Side-chain swaps in a nanobody against a Clostridiales anti-sigma factor antagonist

The starting design was a nanobody (VHH) modelled against an anti-sigma factor antagonist from a Clostridiales bacterium. Every structure and binding outcome here was computed, not measured.

Target: MQKTTMRALCIALEGELDHHNTEAIRQQLDRAIARSRGNLILDFAQVTLMDSSGIGLLIGRYKKLKEKGMRLFVKNVNPYVDKLFRMSGLYSIIEKIS

Starting design: QVQLVESGGGLVQVGGSLRLSCVVSGSAFNAFISGWYRQAPGKRREMVADIFQTGEKFYAGSVKGRFTISRDNAKKTSYLQMNNVKPEDTGVYYCRLLSLTEYWGQGTQVTVSS

Modelled complex:
Amino acid sequence: MQKTTMRALCIALEGELDHHNTEAIRQQLDRAIARSRGNLILDFAQVTLMDSSGIGLLIGRYKKLKEKGMRLFVKNVNPYVDKLFRMSGLYSIIEKIS
Amino acid sequence: QVQLVESGGGLVQVGGSLRLSCVVSGSAFNAFISGWYRQAPGKRREMVADIFQTGEKFYAGSVKGRFTISRDNAKKTSYLQMNNVKPEDTGVYYCRLLSLTEYWGQGTQVTVSS
């Protein structure tokens, strides 16, 4: 099947991306990626906290999107989350947009 | 092919010290986070310490001031220095490498005796 990158899908995340709730968020994102015909934009405006479980969540979604030839973008990243992404080196595989 | 091998576990007296090592074979230069986790009998596996790609370190509250995570990139080895150990530190300690694939070691037993 030939894949068409027509329109990015934007999903707003909220609350804490930690070991308590990343499974539910993972399932939501996996369903969205399975139906997507374009890149994924994750909106972090309402994200308050993140740990290494959240980093793992993003890595896994990057891999799934890459399999479909699609890219993962993040926006509205607060200074705390931005520092976490820089400290982990995650910007080597995801892209921040304004 | 990435393999993680822990060593340094064993029996240690309360208040004593122990140093765990995790040697990574294969390429580990793409790791986003390296860490140590532990599991006591009848309990869930818990984070002990993480070291991020930039060297920033995070610790569980129960080990702050007593344990130190470090790494030697030339030797592809991470370390957990355990000082002033307590009975509640008893458990199986696993190293974890979070890269594009998540890798775990087989574990090394630490037993704290009085």
């Amino acid at each position: 099947m030939q894949k068409t990158t027509m329109r990015a899908l934007c999903i707003a995340l909220e609350g804490e991306l930690d070991h308590h709730n990343t499974e539910a968020i993972r399932q939501q994102l996996d369903r969205a990626i399975a139906r997507s015909r374009g890149n994924l934009i994750l909106d972090f405006a309402q994200v308050t906290l993140m740990d290494s479980s959240g980093i793992g969540l993003l890595i896994g979604r990057y891999k799934k999107l890459k399999e479909k030839g699609m890219r993962l973008f993040v926006k509205n990243v607060n200074p705390y989350v931005d520092k976490l992404f820089r400290m982990s080196g995650l910007y080597s595989i995801i892209e921040k947009i304004s | 092919q990435v393999q993680l091998v822990e060593s340094g576990g064993g029996l240690v007296q309360v208040g004593g010290s122990l140093r765990l090592s995790c040697v990574v074979s294969g390429s580990a230069f793409n790791a986003f986070i390296s860490g140590w986790y532990r599991q006591a009998p009848g309990k869930r596996r818990e984070m002990v310490a993480d070291i991020f790609q930039t060297g920033e370190k995070f610790y569980a509250g129960s080990v702050k001031g007593r344990f130190t995570i470090s790494r030697d990139n030339a030797k592809k080895t991470s370390y957990l220095q355990m000082n002033n150990v307590k009975p509640e530190d008893t458990g199986v300690y696993y190293c974890r490498l979070l890269s594009l694939t998540e890798y775990w070691g087989q574990g090394t037993q630490v037993t704290v005796s009085s």

Numbering is sequential along each chain. The nanobody sat on a largely helical, nonpolar face. In CDR1, F32 lay against target I59, S88, G89, L90 and I93, and I33 against target S52 and I55. CDR2 surrounded target M87: F52, T54, E56 and F58 touched it, while Q53 and T54 hydrogen-bonded to its backbone. In CDR3, R96 hydrogen-bonded to target S52, L98 covered target I55, G56 and I59, and L100 met target Y62, K63 and I93.

Each mutant was made from and compared with the reference, the best design up to that point. Swaps always refer to nanobody residues.

Mutant 1. The F32Y variant showed greatly reduced predicted binding. Phenylalanine had filled the mostly nonpolar patch around target I59, L90 and I93, and tyrosine gave no reliable pose. The added hydroxyl may have lacked room or a polar partner there.

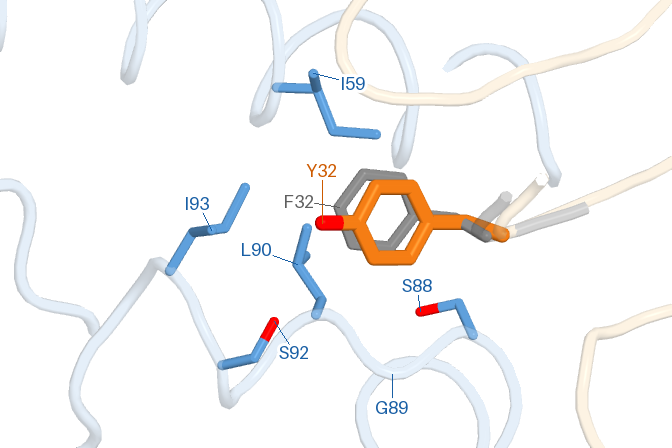
F32Y beside target I59, L90 and I93, with the old side chain gray, the new one orange and target residues blue. In every panel, a dashed line is a polar contact in that particular model; the description keeps to bonds found in a majority of the models.

Mutant 2. Predicted binding under T54N was improved, and this became the reference. Asparagine kept threonine's contact and backbone-to-backbone hydrogen bond with target M87 but lost an additional bond to that backbone. The contacts did not explain the gain, though asparagine often suits tight turns.

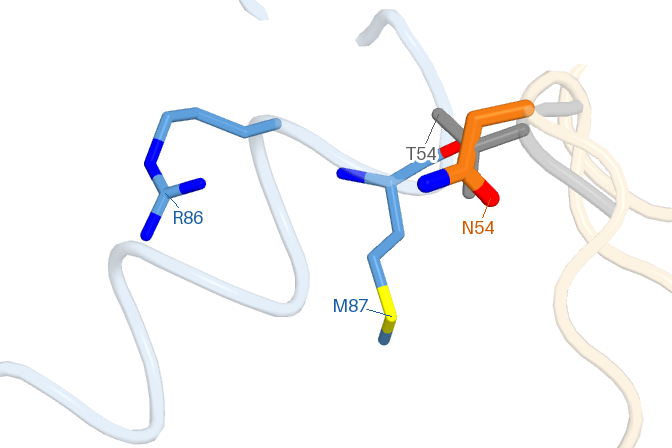
T54N with target R86 and M87.

Mutant 3. Relative to the reference, L98I seemed to disfavor the modelled complex. Isoleucine left target I55, G56 and I59 for S52, and the hydrogen bonds from R96 to target S52 and L100 to target K63 disappeared. New contacts, including framework ones with target H19 and H20, suggested a shifted pose. Branching near the backbone may have fitted poorly against the helix.

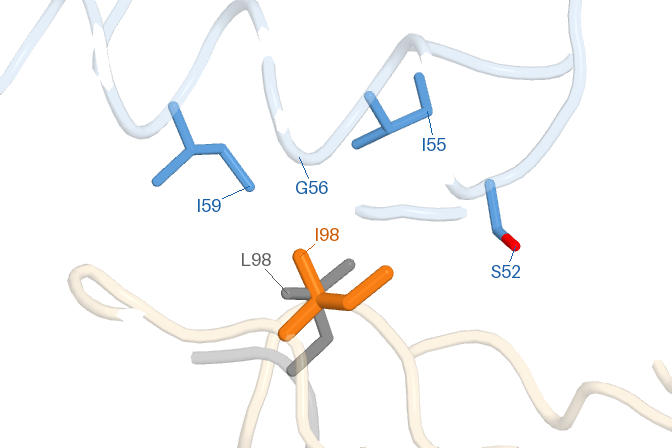
L98I with target S52, I55, G56 and I59.

Mutant 4. The F32L and F58H variant showed much weaker predicted binding, with no dependable placement on the target. It shrank the side chain facing target I59 and L90 and made the ring beside target M87 more polar. Either swap could have been responsible.

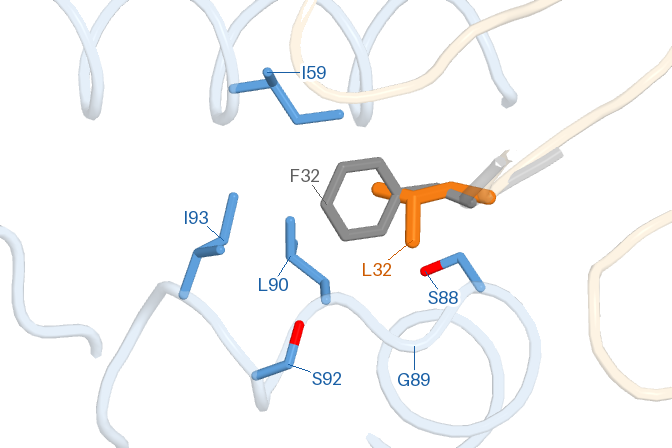
F32L with target I59, S88, G89, L90 and I93.

Mutant 5. Predicted binding under F52P and E56N was severely impaired, and the pose became uncertain. Both original residues had touched target M87, with F52 also covering target L84 and S88. Losing that ring or constraining the backbone with proline was a plausible cause, but neither swap was tested alone.

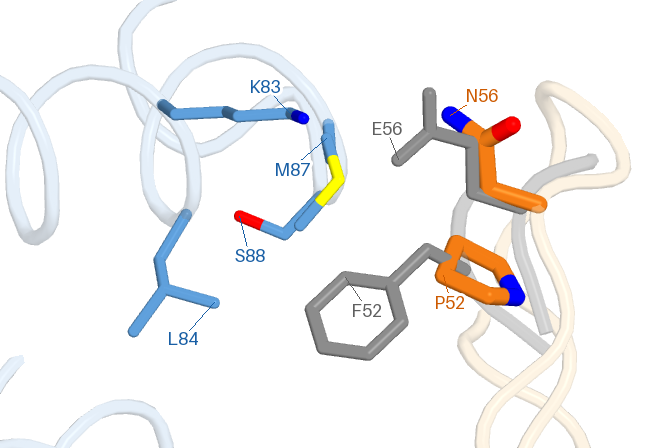
F52P and E56N laid onto the earlier design's pose, with target K83, L84, M87 and S88.

Mutant 6. F52D with N54A seemed to strongly disfavor the computed complex, leaving no trustworthy pose. Aspartate replaced the ring against target L84 and M87 with a charge, while alanine trimmed the residue bonded to the M87 backbone. Burying a charge would be costly, though the two effects could not be separated.

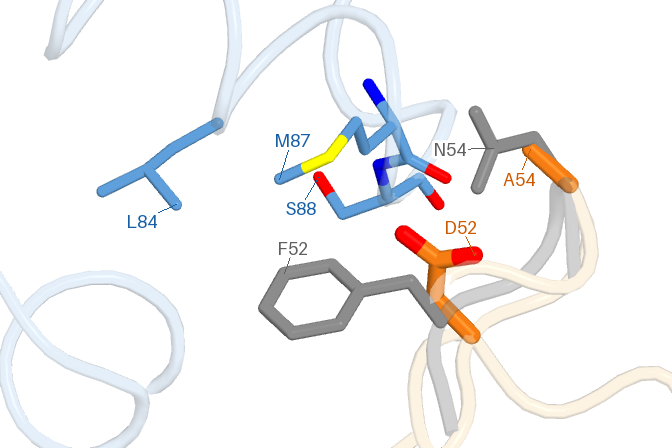
F52D and N54A laid onto the earlier design's pose, with target L84, M87 and S88.

Mutant 7. The Q53D and F58Y variant showed sharply reduced predicted binding. D53 kept the backbone bond to target M87 and the contact with target S88, and Y58 still touched M87. These unchanged contacts identified neither a cause nor the swap responsible.

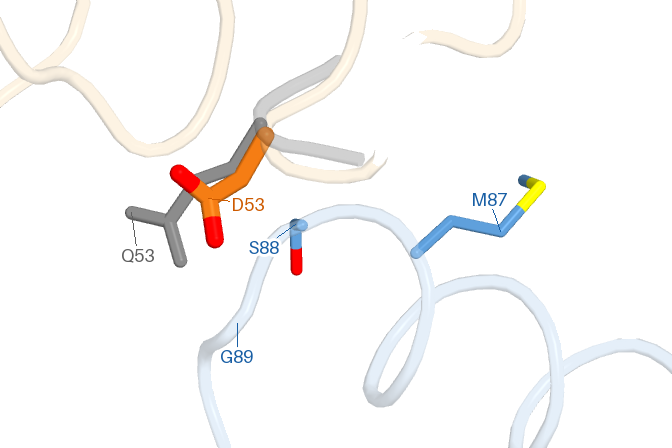
Q53D with target M87, S88 and G89.

Mutant 8. Predicted binding under I33M was impaired. Methionine met target S52 and I55 just as isoleucine had, so the contacts offered no explanation. A compact, less flexible side chain may have suited this spot better.

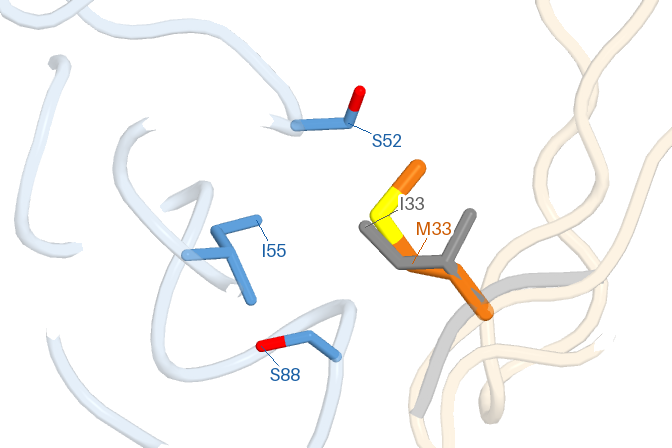
I33M with target S52, I55 and S88.

Mutant 9. Q53R seemed to leave the modelled complex about as favorable, and the reference kept Q53. Arginine retained the backbone bond to target M87 and the contact with target S88. Its long stem presumably stood in for glutamine's.

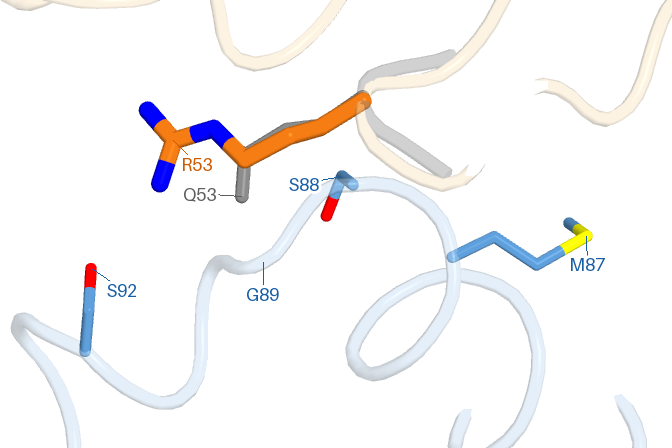
Q53R with target M87, S88, G89 and S92.

Mutant 10. The F52Y variant showed improved predicted binding and became the reference. Tyrosine covered target L84, M87 and S88 as phenylalanine had. No new hydrogen bond accounted for the gain, but this site apparently accommodated a hydroxyl on the ring.

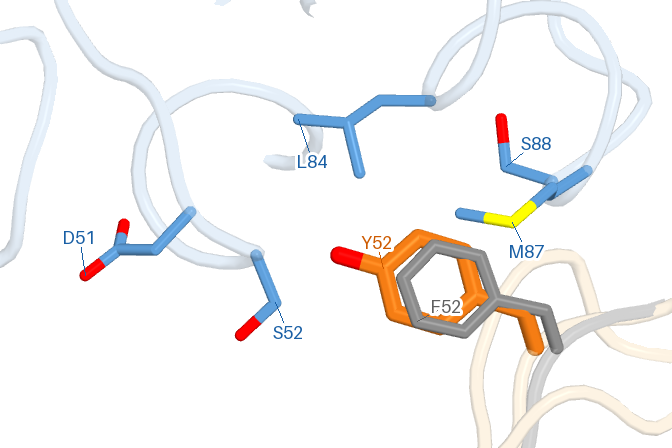
F52Y with target D51, S52, L84, M87 and S88.

Mutant 11. Predicted binding under R96G was badly impaired, and no credible pose emerged. Glycine removed the side chain that had hydrogen-bonded to target S52. It may also have loosened the base of CDR3, so the bond need not have been the whole cause.

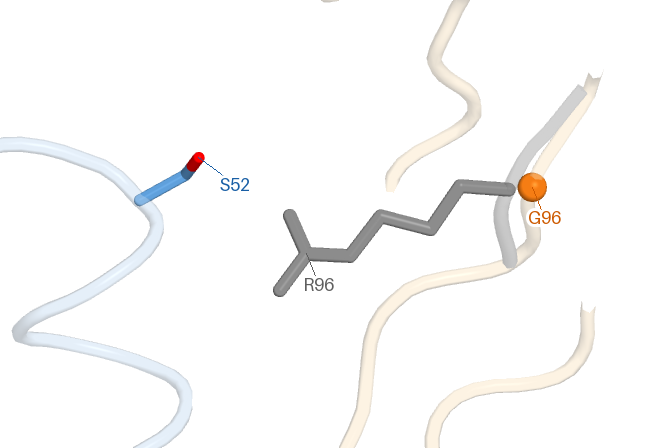
R96G laid onto the earlier design's pose, with target S52.

Mutant 12. Y52I seemed to strongly disfavor the predicted complex. Isoleucine kept target M87 and S88 but traded L84 for I55. Nanobody D50 and F58 gained contacts around target S52, while Q53 lost its backbone bond to target M87, E56 left M87 and F32 left target S88. A flat ring was probably needed to keep CDR2 seated.

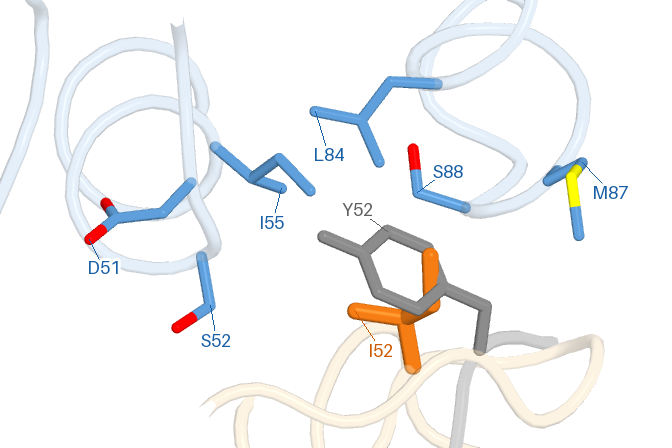
Y52I with target D51, S52, I55, L84, M87 and S88.

Mutant 13. The F32V and L100I variant showed far weaker predicted binding and could not be placed with confidence. The swaps shortened the side chain against target I59 and L90 and reshaped the one against target Y62. Both original residues had touched target I93, so either swap might have disturbed that shared patch.

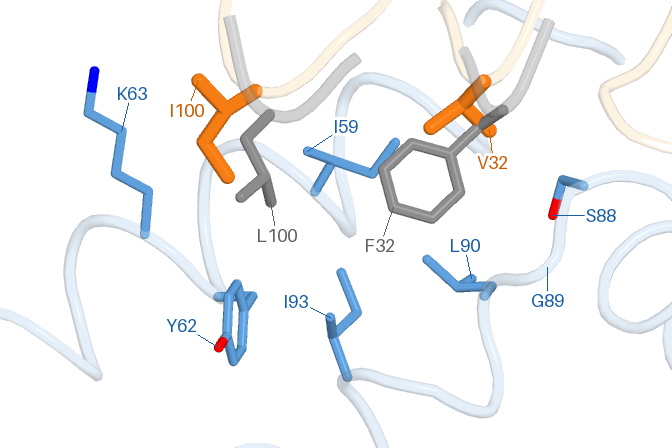
F32V and L100I with target I59, Y62, K63, L90 and I93.

Mutant 14. Predicted binding under F32W and T101G was impaired. Tryptophan kept most of phenylalanine's contacts but lost target I93, while position 101 only grazed target K63 before and after. Nanobody Q53 and N54 lost their backbone-to-backbone bonds with target M87, although Q53 bonded to it another way and framework residues reached target H19 and S53. The larger ring may have displaced CDR2, but the glycine could also have contributed.

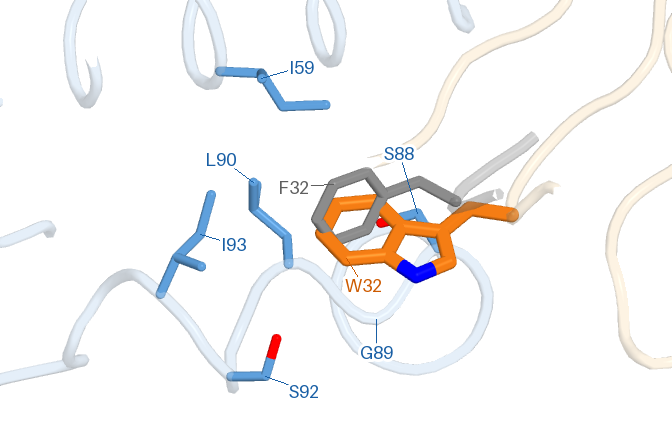
F32W with target I59, S88, G89, L90 and I93.

Mutant 15. I33H seemed to disfavor the computed complex. Histidine kept target S52 but lost I55, and a new salt bridge from nanobody E56 to target K83 did not compensate. As with methionine, the result suggested a preference for isoleucine's compact, nonpolar shape.

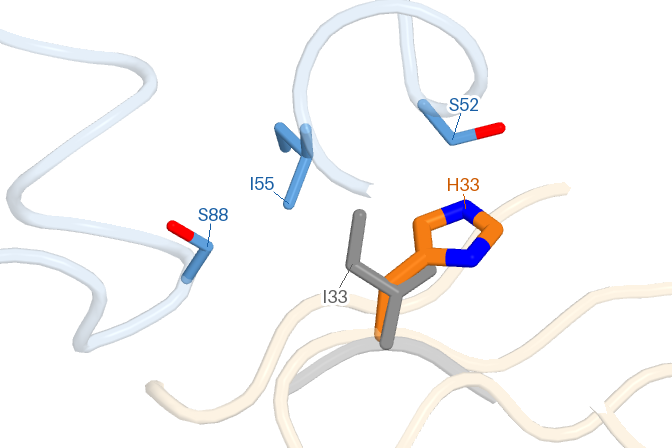
I33H with target S52, I55 and S88.

Mutant 16. The F58W variant showed essentially unchanged predicted binding and was not carried forward. Tryptophan extended the contact from target M87 to Y80 and L84. There appeared to be room for a larger ring, but no reward for it.

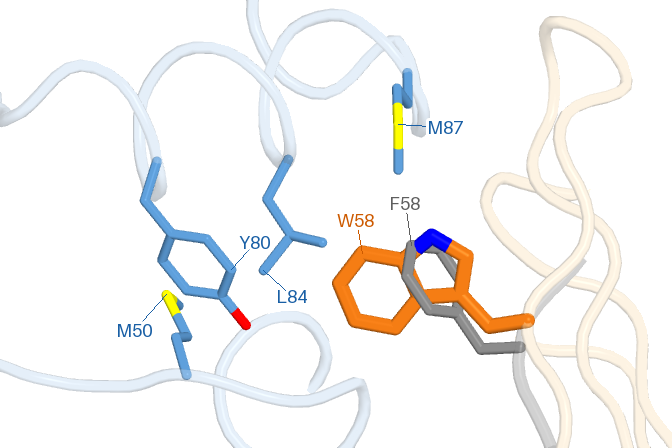
F58W with target M50, Y80, L84 and M87.

Mutant 17. Predicted binding under Q53R and E56P was improved, making this the reference. R53 kept target S88 but lost the backbone bond to target M87, and P56 touched M87 as glutamate had. Nanobody N54 gained a further bond to the M87 backbone, and F58 reached target L84. Q53R alone had been neutral on an earlier reference, so proline may have helped by stiffening the loop, but only the pair was shown to improve the prediction.

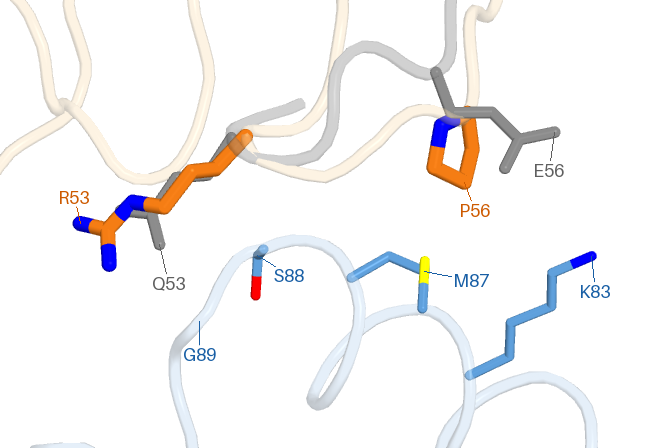
Q53R and E56P with target K83, M87, S88 and G89.

Mutant 18. L98I, repeated on this reference, seemed to strongly disfavor the modelled complex. Isoleucine again left target I55, G56 and I59 for S52. Nanobody R96 and L100 again lost their hydrogen bonds, and L100 also left target I93. The recurrence suggested that leucine's shape held CDR3 in position.

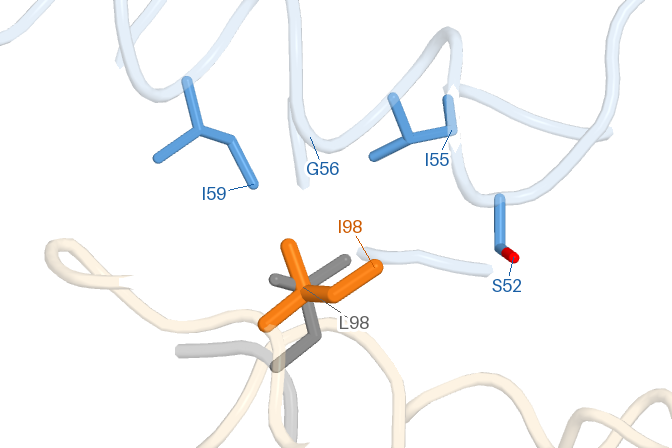
L98I with target S52, I55, G56 and I59.

The best design overall was mutant 17, carrying F52Y, Q53R, T54N and E56P, all in CDR2. Its predicted binding was far better than that of the start. In its confidently modelled interface, nanobody Y37 and D50 joined R96 in hydrogen-bonding to target S52.

Final design: QVQLVESGGGLVQVGGSLRLSCVVSGSAFNAFISGWYRQAPGKRREMVADIYRNGPKFYAGSVKGRFTISRDNAKKTSYLQMNNVKPEDTGVYYCRLLSLTEYWGQGTQVTVSS

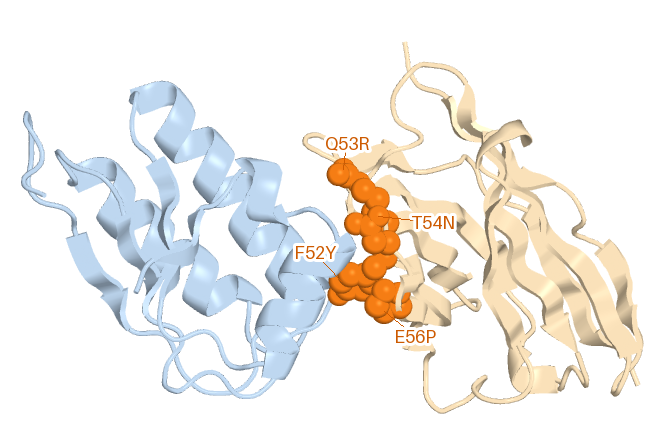
The final complex, with the target pale blue, the nanobody pale orange and side chains that differ from the start as orange spheres.

The predictions favored a close nonpolar fit to the target's helices: phenylalanine at nanobody position 32 against target I59, L90 and I93, isoleucine at 33 against target I55, and leucine at 98 over target I55, G56 and I59. R96 was best kept for its reach to target S52. L100, against target Y62 and I93, belonged to the same interface but was never varied alone.

Around target L84, M87 and S88, the predictions favored a ring at nanobody position 52, preferably tyrosine, with asparagine at 54 bonded to the M87 backbone and the R53 and P56 pair alongside. Position 58 accepted phenylalanine or tryptophan. The single swaps to avoid were tyrosine at 32, methionine or histidine at 33, isoleucine at 52 or 98, and glycine at 96. Aspartate at 52 or 53, proline at 52 and other replacements for F32 were also suspect, though they were tried only in pairs.